# Side-chain swaps on a nanobody against ribosomal protein eL31

The nanobody covered a patch of large ribosomal subunit protein eL31, from TACK group archaea, made up of a helix end, the loop after it, and neighboring strands with their connecting turn. The surface mixed charged side chains with small nonpolar spots.

Target: MSEEESKTRETVEEPIAEEDIVLERIYIVPLWKVRSRGRGLHRTKKAVRFLRQFIARHMKNPNVKISTDVNEELWKDGIRNPPRRIKVRVVLTKDDTVWVLPPKE

Starting nanobody: QVQLVESGGGLVQAGGSLRLSCAASGSISGDNAMGWYRQAPGKQRELVATIYSSGETIYADSVKGRFTISRDNAKNTVYLQMNSLKPEDTAVYYCRHVIIYGGGVSEYWGQGTQVTVSS

Here is the predicted structure of the unmutated complex.
Amino acid sequence: MSEEESKTRETVEEPIAEEDIVLERIYIVPLWKVRSRGRGLHRTKKAVRFLRQFIARHMKNPNVKISTDVNEELWKDGIRNPPRRIKVRVVLTKDDTVWVLPPKE
Amino acid sequence: QVQLVESGGGLVQAGGSLRLSCAASGSISGDNAMGWYRQAPGKQRELVATIYSSGETIYADSVKGRFTISRDNAKNTVYLQMNSLKPEDTAVYYCRHVIIYGGGVSEYWGQGTQVTVSS
Repeated sequence: MSEEESKTRETVEEPIAEEDIVLERIYIVPLWKVRSRGRGLHRTKKAVRFLRQFIARHMKNPNVKISTDVNEELWKDGIRNPPRRIKVRVVLTKDDTVWVLPPKE
Repeated sequence: QVQLVESGGGLVQAGGSLRLSCAASGSISGDNAMGWYRQAPGKQRELVATIYSSGETIYADSVKGRFTISRDNAKNTVYLQMNSLKPEDTAVYYCRHVIIYGGGVSEYWGQGTQVTVSS
């Protein structure tokens, strides 16, 4: 708990071992439907929430963790400009965690 | 509110079989998933099998070919037929039910039933 430095946001999740993968899927999630009133100050925050809910519904599992890399992609153009869609690789692991990861290159 | 009650656990010799049942109380409709998880002493809880309202199933590699998940929608009950049991299958087995409604996802867990496989 104590000493995590959030300024790097480089907490690297350990690579997911292939033996721990139960299910892997690719989703293209439409974020262009996310709207925010006013000057759009919360649009990216709402896009992150929408992504989490989308994956939780489609995987039927509320234990969704968005990886640092995906989070950075969502926020790269600021609080008002989430991408219109995002392609993600979604991995269910044996411990009942649904990881939202960038697609493989 | 949904409450889940597991039954069918017990002591069995290796090679034997057990059938777990999990009955859900309350109203369940719409898109959902029912599943079984287990936790052995000193280990993290792990997925065993899931069956979706569509009928699709998922199994952990360690149980494929030996365990079969099924559901009876009229009784809101999920079953796990466990064949060819091994000592490493010893664990507390938990029933889990996930319901999709409106804008939300809800999960419910049973209290668990002990399965012990002796060599």

Every complex here was a computer model, and every binding outcome a prediction drawn from it, with nothing measured. Numbering runs sequentially along each chain, without an antibody scheme. Each trial made swaps in the nanobody and was compared with the template, the best design up to then.

## The loop around target Pro62

Trial 1 paired R96H with V105Q. Binder Arg96 had formed a salt bridge with target Asp96 and a hydrogen bond to Asn61, while Val105 lay against target Ala56, Arg57 and Pro62. The predicted effect was strongly negative, with no reliable docked arrangement. Histidine is shorter and mostly neutral, and glutamine puts an amide on a nonpolar spot, so either could have been responsible.

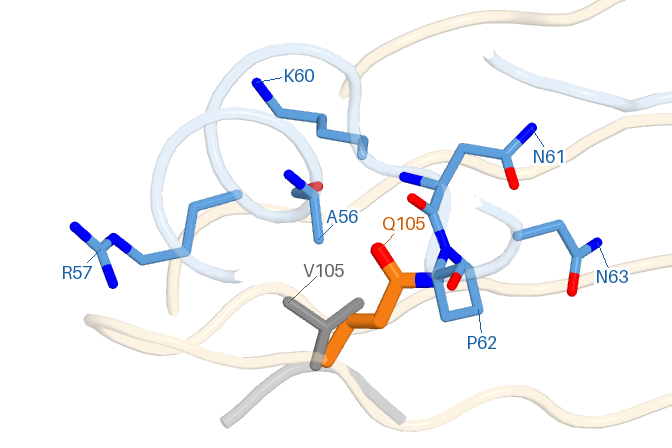
V105Q overlaid on the template's pose near target Ala56, Arg57 and Pro62, with the old side chain gray, the new one orange and target residues blue. Each close-up shows one of several predicted models, with close polar atoms joined by dashes; some don't hold up in repeat predictions, and the text doesn't count them.

Trial 2 tried I58T and E107D. Ile58 had rested on target Leu23, and Glu107 on Pro62, close to the like charge of target Asp96. The predicted effect was neutral. Thr58 only grazed Val22, Asp107 still met Pro62, and Arg96 lost its bond to Asn61. Both positions apparently tolerated a smaller side chain.

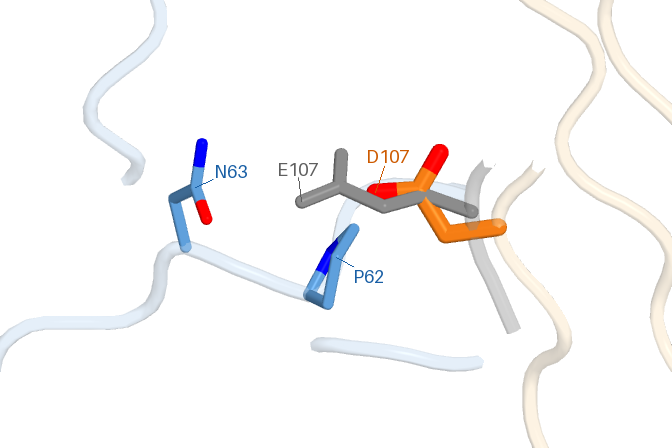
E107D beside target Pro62 and Asn63.

In trial 3, N32Y replaced an asparagine that brushed target Lys60, and E107Q replaced that same glutamate on Pro62. Here the predicted effect was positive, and both swaps entered the template. Tyr32 stayed peripheral, Gln107 kept the Pro62 contact and Val98 gained one, although Arg96 again let go of Asn61. Removing the charge near target Asp96 plausibly relieved repulsion, but the tyrosine may also have contributed.

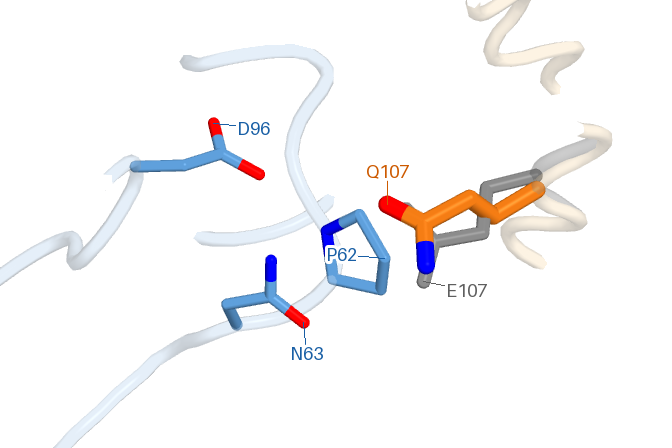
E107Q with target Pro62, Asn63 and Asp96.

## Target Lys60 and the neighboring strand

Trial 4 combined S53D, I99N, I100V and G103P. Ser53 had grazed target Lys60, Ile100 had packed against Arg57 and Lys60, and Ile99 and Gly103 had no lasting contacts. The set had a positive predicted effect and was carried forward. Asp53 formed a salt bridge with Lys60, while binder Asp31 kept its own bridge but stopped packing there. Val100 retained the isoleucine's partners, Pro103 brushed target Gln53, and Asn99 made no steady contact. The added charge pairing was a likely contributor, and proline may have stiffened CDR3.

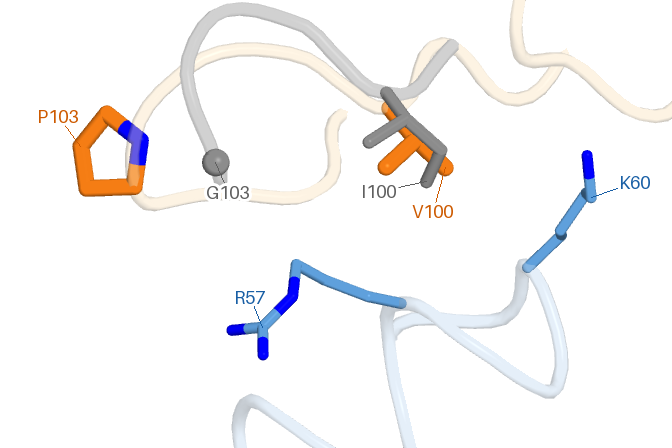
I100V and G103P near target Arg57 and Lys60.

Trial 5 brought in D31Y, I58W and R96Y. Asp31 had paired with target Lys60, Ile58 now sat on Val22, and Arg96 paired with target Asp96. The predicted effect was heavily negative, and the complex had no dependable pose. Removing charged partners while adding bulky rings offered several possible causes.

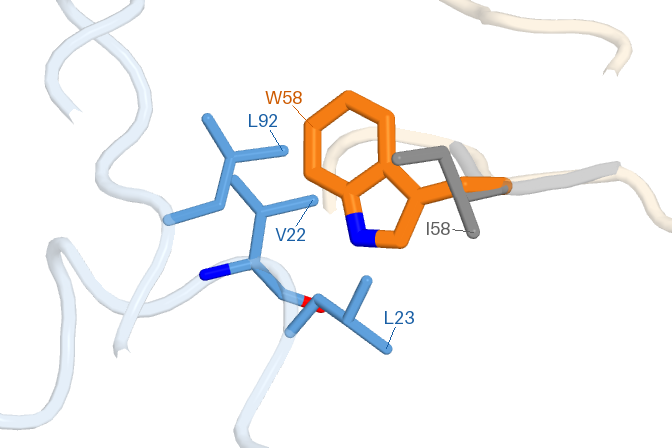
I58W superimposed on the template's pose by target Val22, Leu23 and Leu92.

Trial 6 made M34R, V98T and S106T. Of the old residues, only Val98 had steadily touched the target, at Lys60 and Pro62. The predicted effect came out positive, so this became the template. Thr98 hydrogen-bonded to the Lys60 backbone and Val105 picked up target Asn61, while Arg34 and Thr106 stayed off the interface. Threonine offers a hydroxyl within valine's shape, which probably suited the exposed backbone, though the other swaps could have acted indirectly.

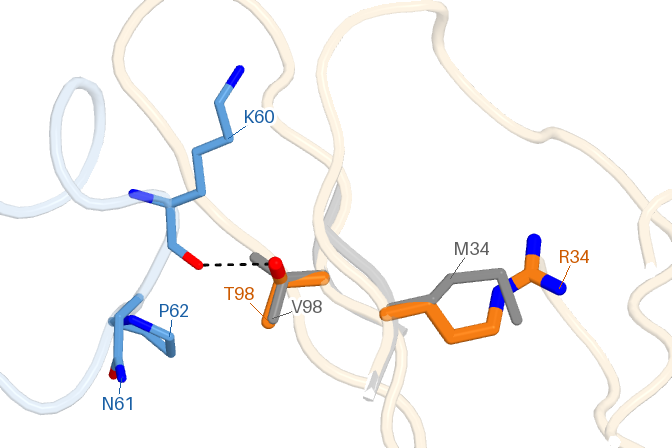
V98T and M34R with target Lys60, Asn61 and Pro62.

Trial 7 tested D31Y, A33S and I58P, changing a salt bridge to target Lys60, a small contact with that lysine, and the packing on Val22, respectively. The predicted effect was negligible. Tyr31 merely brushed Lys60, Ser33 still packed on it, and Thr98 lost its backbone bond. Meanwhile Pro58 met target Val22 and Leu23, binder Leu47 gained Val22 and Leu92, and Tyr52 gained Leu23. Better nonpolar packing may have offset the polar losses.

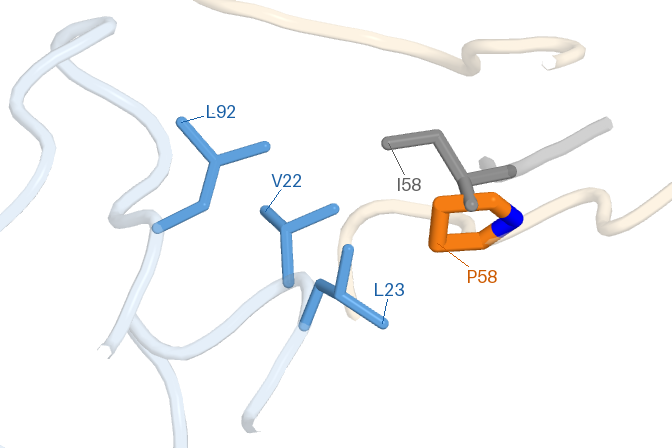
I58P against target Val22, Leu23 and Leu92.

## The helix end, from target Arg57 to Lys60

Trial 8 enlarged side chains with A33Q, Y52W, V100L and G102I. Ala33, Tyr52 and Val100 had all packed on target Lys60, with Val100 also meeting Arg57 and Gly102 grazing it. The predicted effect was negative. Gln33 bonded to the target Met59 backbone and Trp52 packed on Met59, both still touching Lys60. However, Leu100 kept only Arg57, Ile102 had no steady partner, and Ile58 left Val22. The added bulk may have nudged the binder out of position.

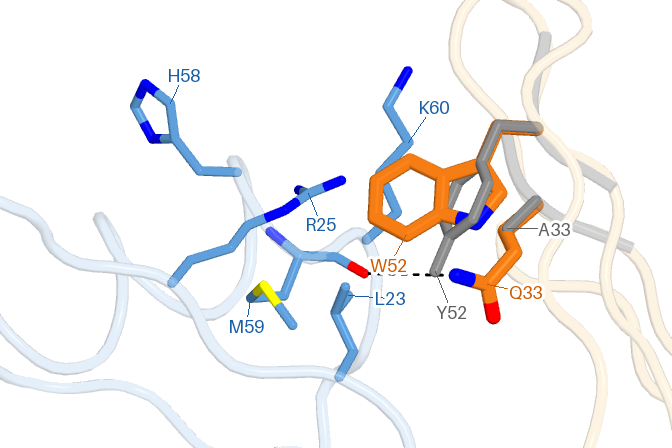
Y52W and A33Q near target Leu23, Met59 and Lys60.

Trial 9 used Y32R, T98I, V100L and G102D. Tyr32 and Gly102 had lightly touched target Lys60 and Arg57 respectively, Val100 had spanned both, and Thr98 had bonded to the Lys60 backbone. Together the swaps had a negative predicted effect. Ile98 packed on Pro62 without that bond, Leu100 kept only Lys60, and Arg32 and Asp102 remained marginal. The Asp53 salt bridge and the Ile58 contact with Val22 disappeared. These losses probably outweighed the gains, which included a backbone hydrogen bond between binder Tyr101 and Arg57.

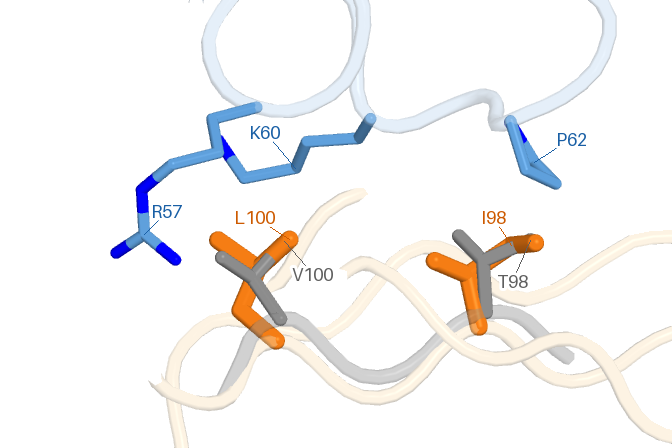
V100L and T98I beside target Arg57, Lys60 and Pro62.

Trial 10 comprised D31H, Y32W, A33V and Y59L. Asp31 had bridged to target Lys60, Tyr32 had brushed it and Ala33 had packed on it, while Tyr59 grazed Val22. A large negative effect was predicted. His31 and Trp32 only skimmed Lys60, Val33 stayed against it, Leu59 lost touch, and the Thr98 bond vanished. Trial 7 had absorbed similar polar losses, so crowding in CDR1 or the lack of compensating packing may have made the difference.

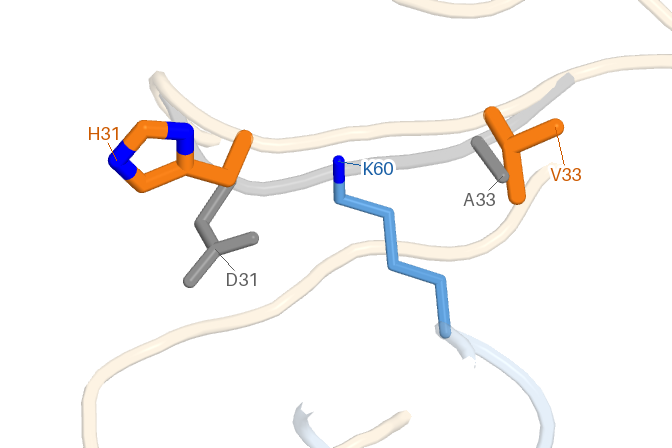
A33V and D31H around target Lys60.

## The rim and the charged partners

Trial 11 swapped Tyr32, at the edge of target Lys60, and Gln107, on Pro62, through Y32D and Q107L. The predicted effect proved negative. Both replacements kept the same contacts, while Leu47 gained packing on target Val22 and Thr98 on Lys60. The contacts did not explain the decline.

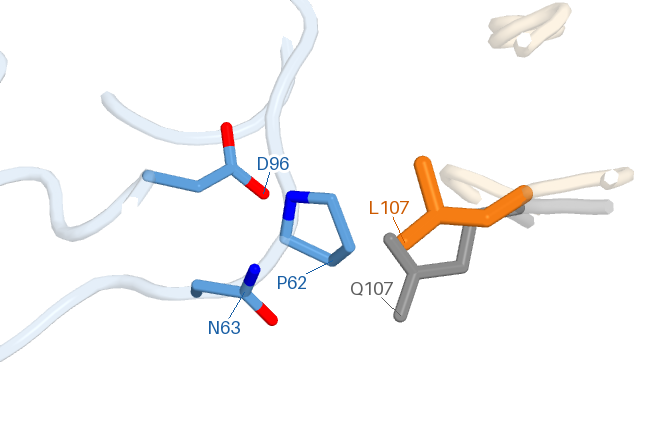
Q107L near target Pro62, Asn63 and Asp96.

Trial 12 joined Y32E, D53Q, E56Q and R96Y. Tyr32 had grazed target Lys60, and Asp53, Glu56 and Arg96 had formed salt bridges with target Lys60, Arg25 and Asp96, respectively. The predicted effect was sharply negative. Gln53 and Tyr96 had no steady contacts, Gln56 only brushed Arg25, Glu32 stayed marginal, and the Thr98 bond was lost. Some new packing appeared elsewhere, but it presumably could not replace the charge pairing.

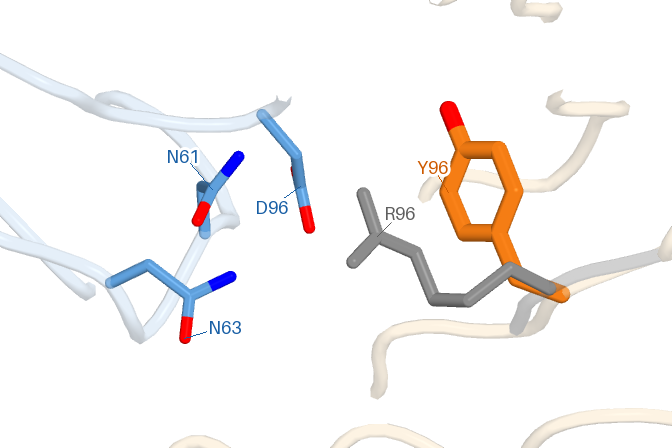
R96Y by target Asn61, Asn63 and Asp96.

Trial 13 made G30S, Y101E and P103S. Gly30 and Tyr101 had no lasting target contacts, and Pro103 skimmed target Gln53 and Arg57. The predicted effect amounted to no real change. None of the new residues engaged the target, though Gln107 gained a hydrogen bond to Asn63. These outlying positions seemed permissive, which also argued against a need for the proline's stiffness.

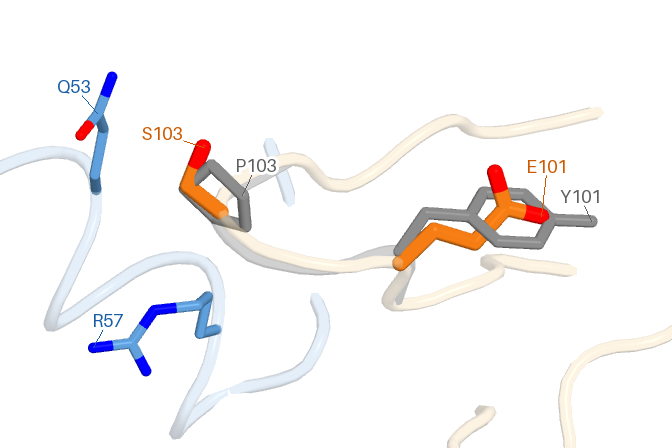
P103S and Y101E with target Gln53 and Arg57.

## Across the center of the interface

Trial 14 introduced A33W, E56Q, I58Y and T98Q. Ala33 had packed on target Lys60, Glu56 had paired with Arg25, Ile58 had covered Val22, and Thr98 had bonded to the Lys60 backbone. The predicted effect was severely negative, leaving no trustworthy pose. Tryptophan may not have fitted in alanine's space, though the lost charge and other enlargements were also suspects.

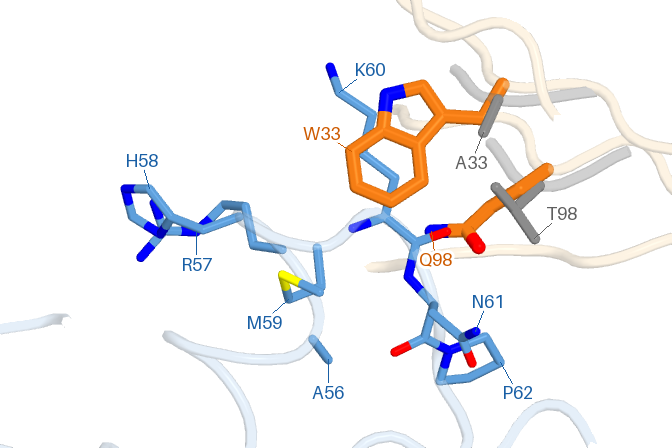
A33W and T98Q placed on the template's pose along target Ala56 to Pro62.

Trial 15 combined Y32R, D53Q, R96D and T98L. Tyr32, Asp53 and Thr98 had met target Lys60 through a light touch, a salt bridge and a backbone bond, and Arg96 had paired with target Asp96. For this set the predicted effect was strongly negative, with no convincing placement of the binder. It probably suffered from losing partners for Lys60 while aiming an acid at an acid.

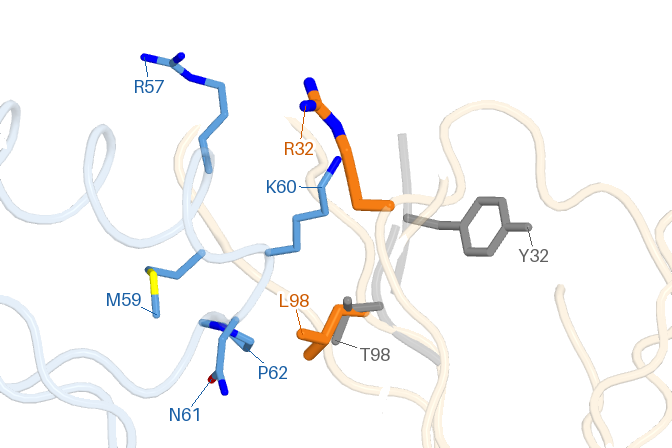
T98L and Y32R overlaid on the template's pose near target Arg57, Lys60 and Pro62.

Trial 16 applied I58Q and R96T to the residues facing target Val22 and Asp96, respectively. The predicted effect was negative by a wide margin, and no credible pose emerged. Since position 58 had tolerated threonine and proline, losing the arginine was the likelier cause, although glutamine was never tested alone.

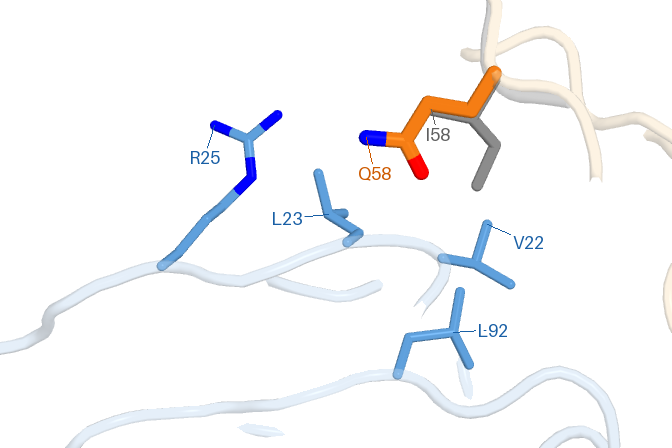
I58Q superimposed on the template's pose near target Val22, Leu23 and Arg25.

## What this surface wants from a binder

The best design came from trial 6 and carried N32Y, M34R, S53D, V98T, I99N, I100V, G103P, S106T and E107Q. Its predicted binding was far better than the start's, with moderate confidence in the modeled interface.

Final nanobody: QVQLVESGGGLVQAGGSLRLSCAASGSISGDYARGWYRQAPGKQRELVATIYDSGETIYADSVKGRFTISRDNAKNTVYLQMNSLKPEDTAVYYCRHTNVYGPGVTQYWGQGTQVTVSS

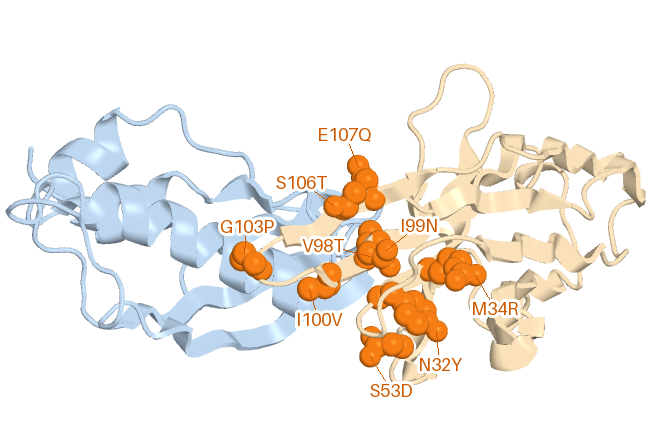
The final complex, with the target pale blue, the binder pale orange and side chains changed from the start shown as orange spheres.

The predictions favored matching the target's charges. Binder Arg96 faced target Asp96, and every variant replacing it fared far worse, though always alongside other swaps. Glu56 paired with target Arg25, and Asp53 and Asp31 with Lys60, with Asp31 proving replaceable in one combination. Framework Tyr37 and Leu47, never swapped, hydrogen-bonded to target Asp96 and the Lys94 backbone.

Around Lys60, the models preferred a close fit: alanine or serine at binder position 33, tyrosine at 32 and 52, threonine at 98 and valine at 100. They also favored a compact residue at 58 over the target strand, while Val105 and neutral Gln107 covered Pro62. The combinations to avoid, by these predictions, were those that stripped the charged partners at 53, 56 or 96, or added bulk at 33, 58 or 98.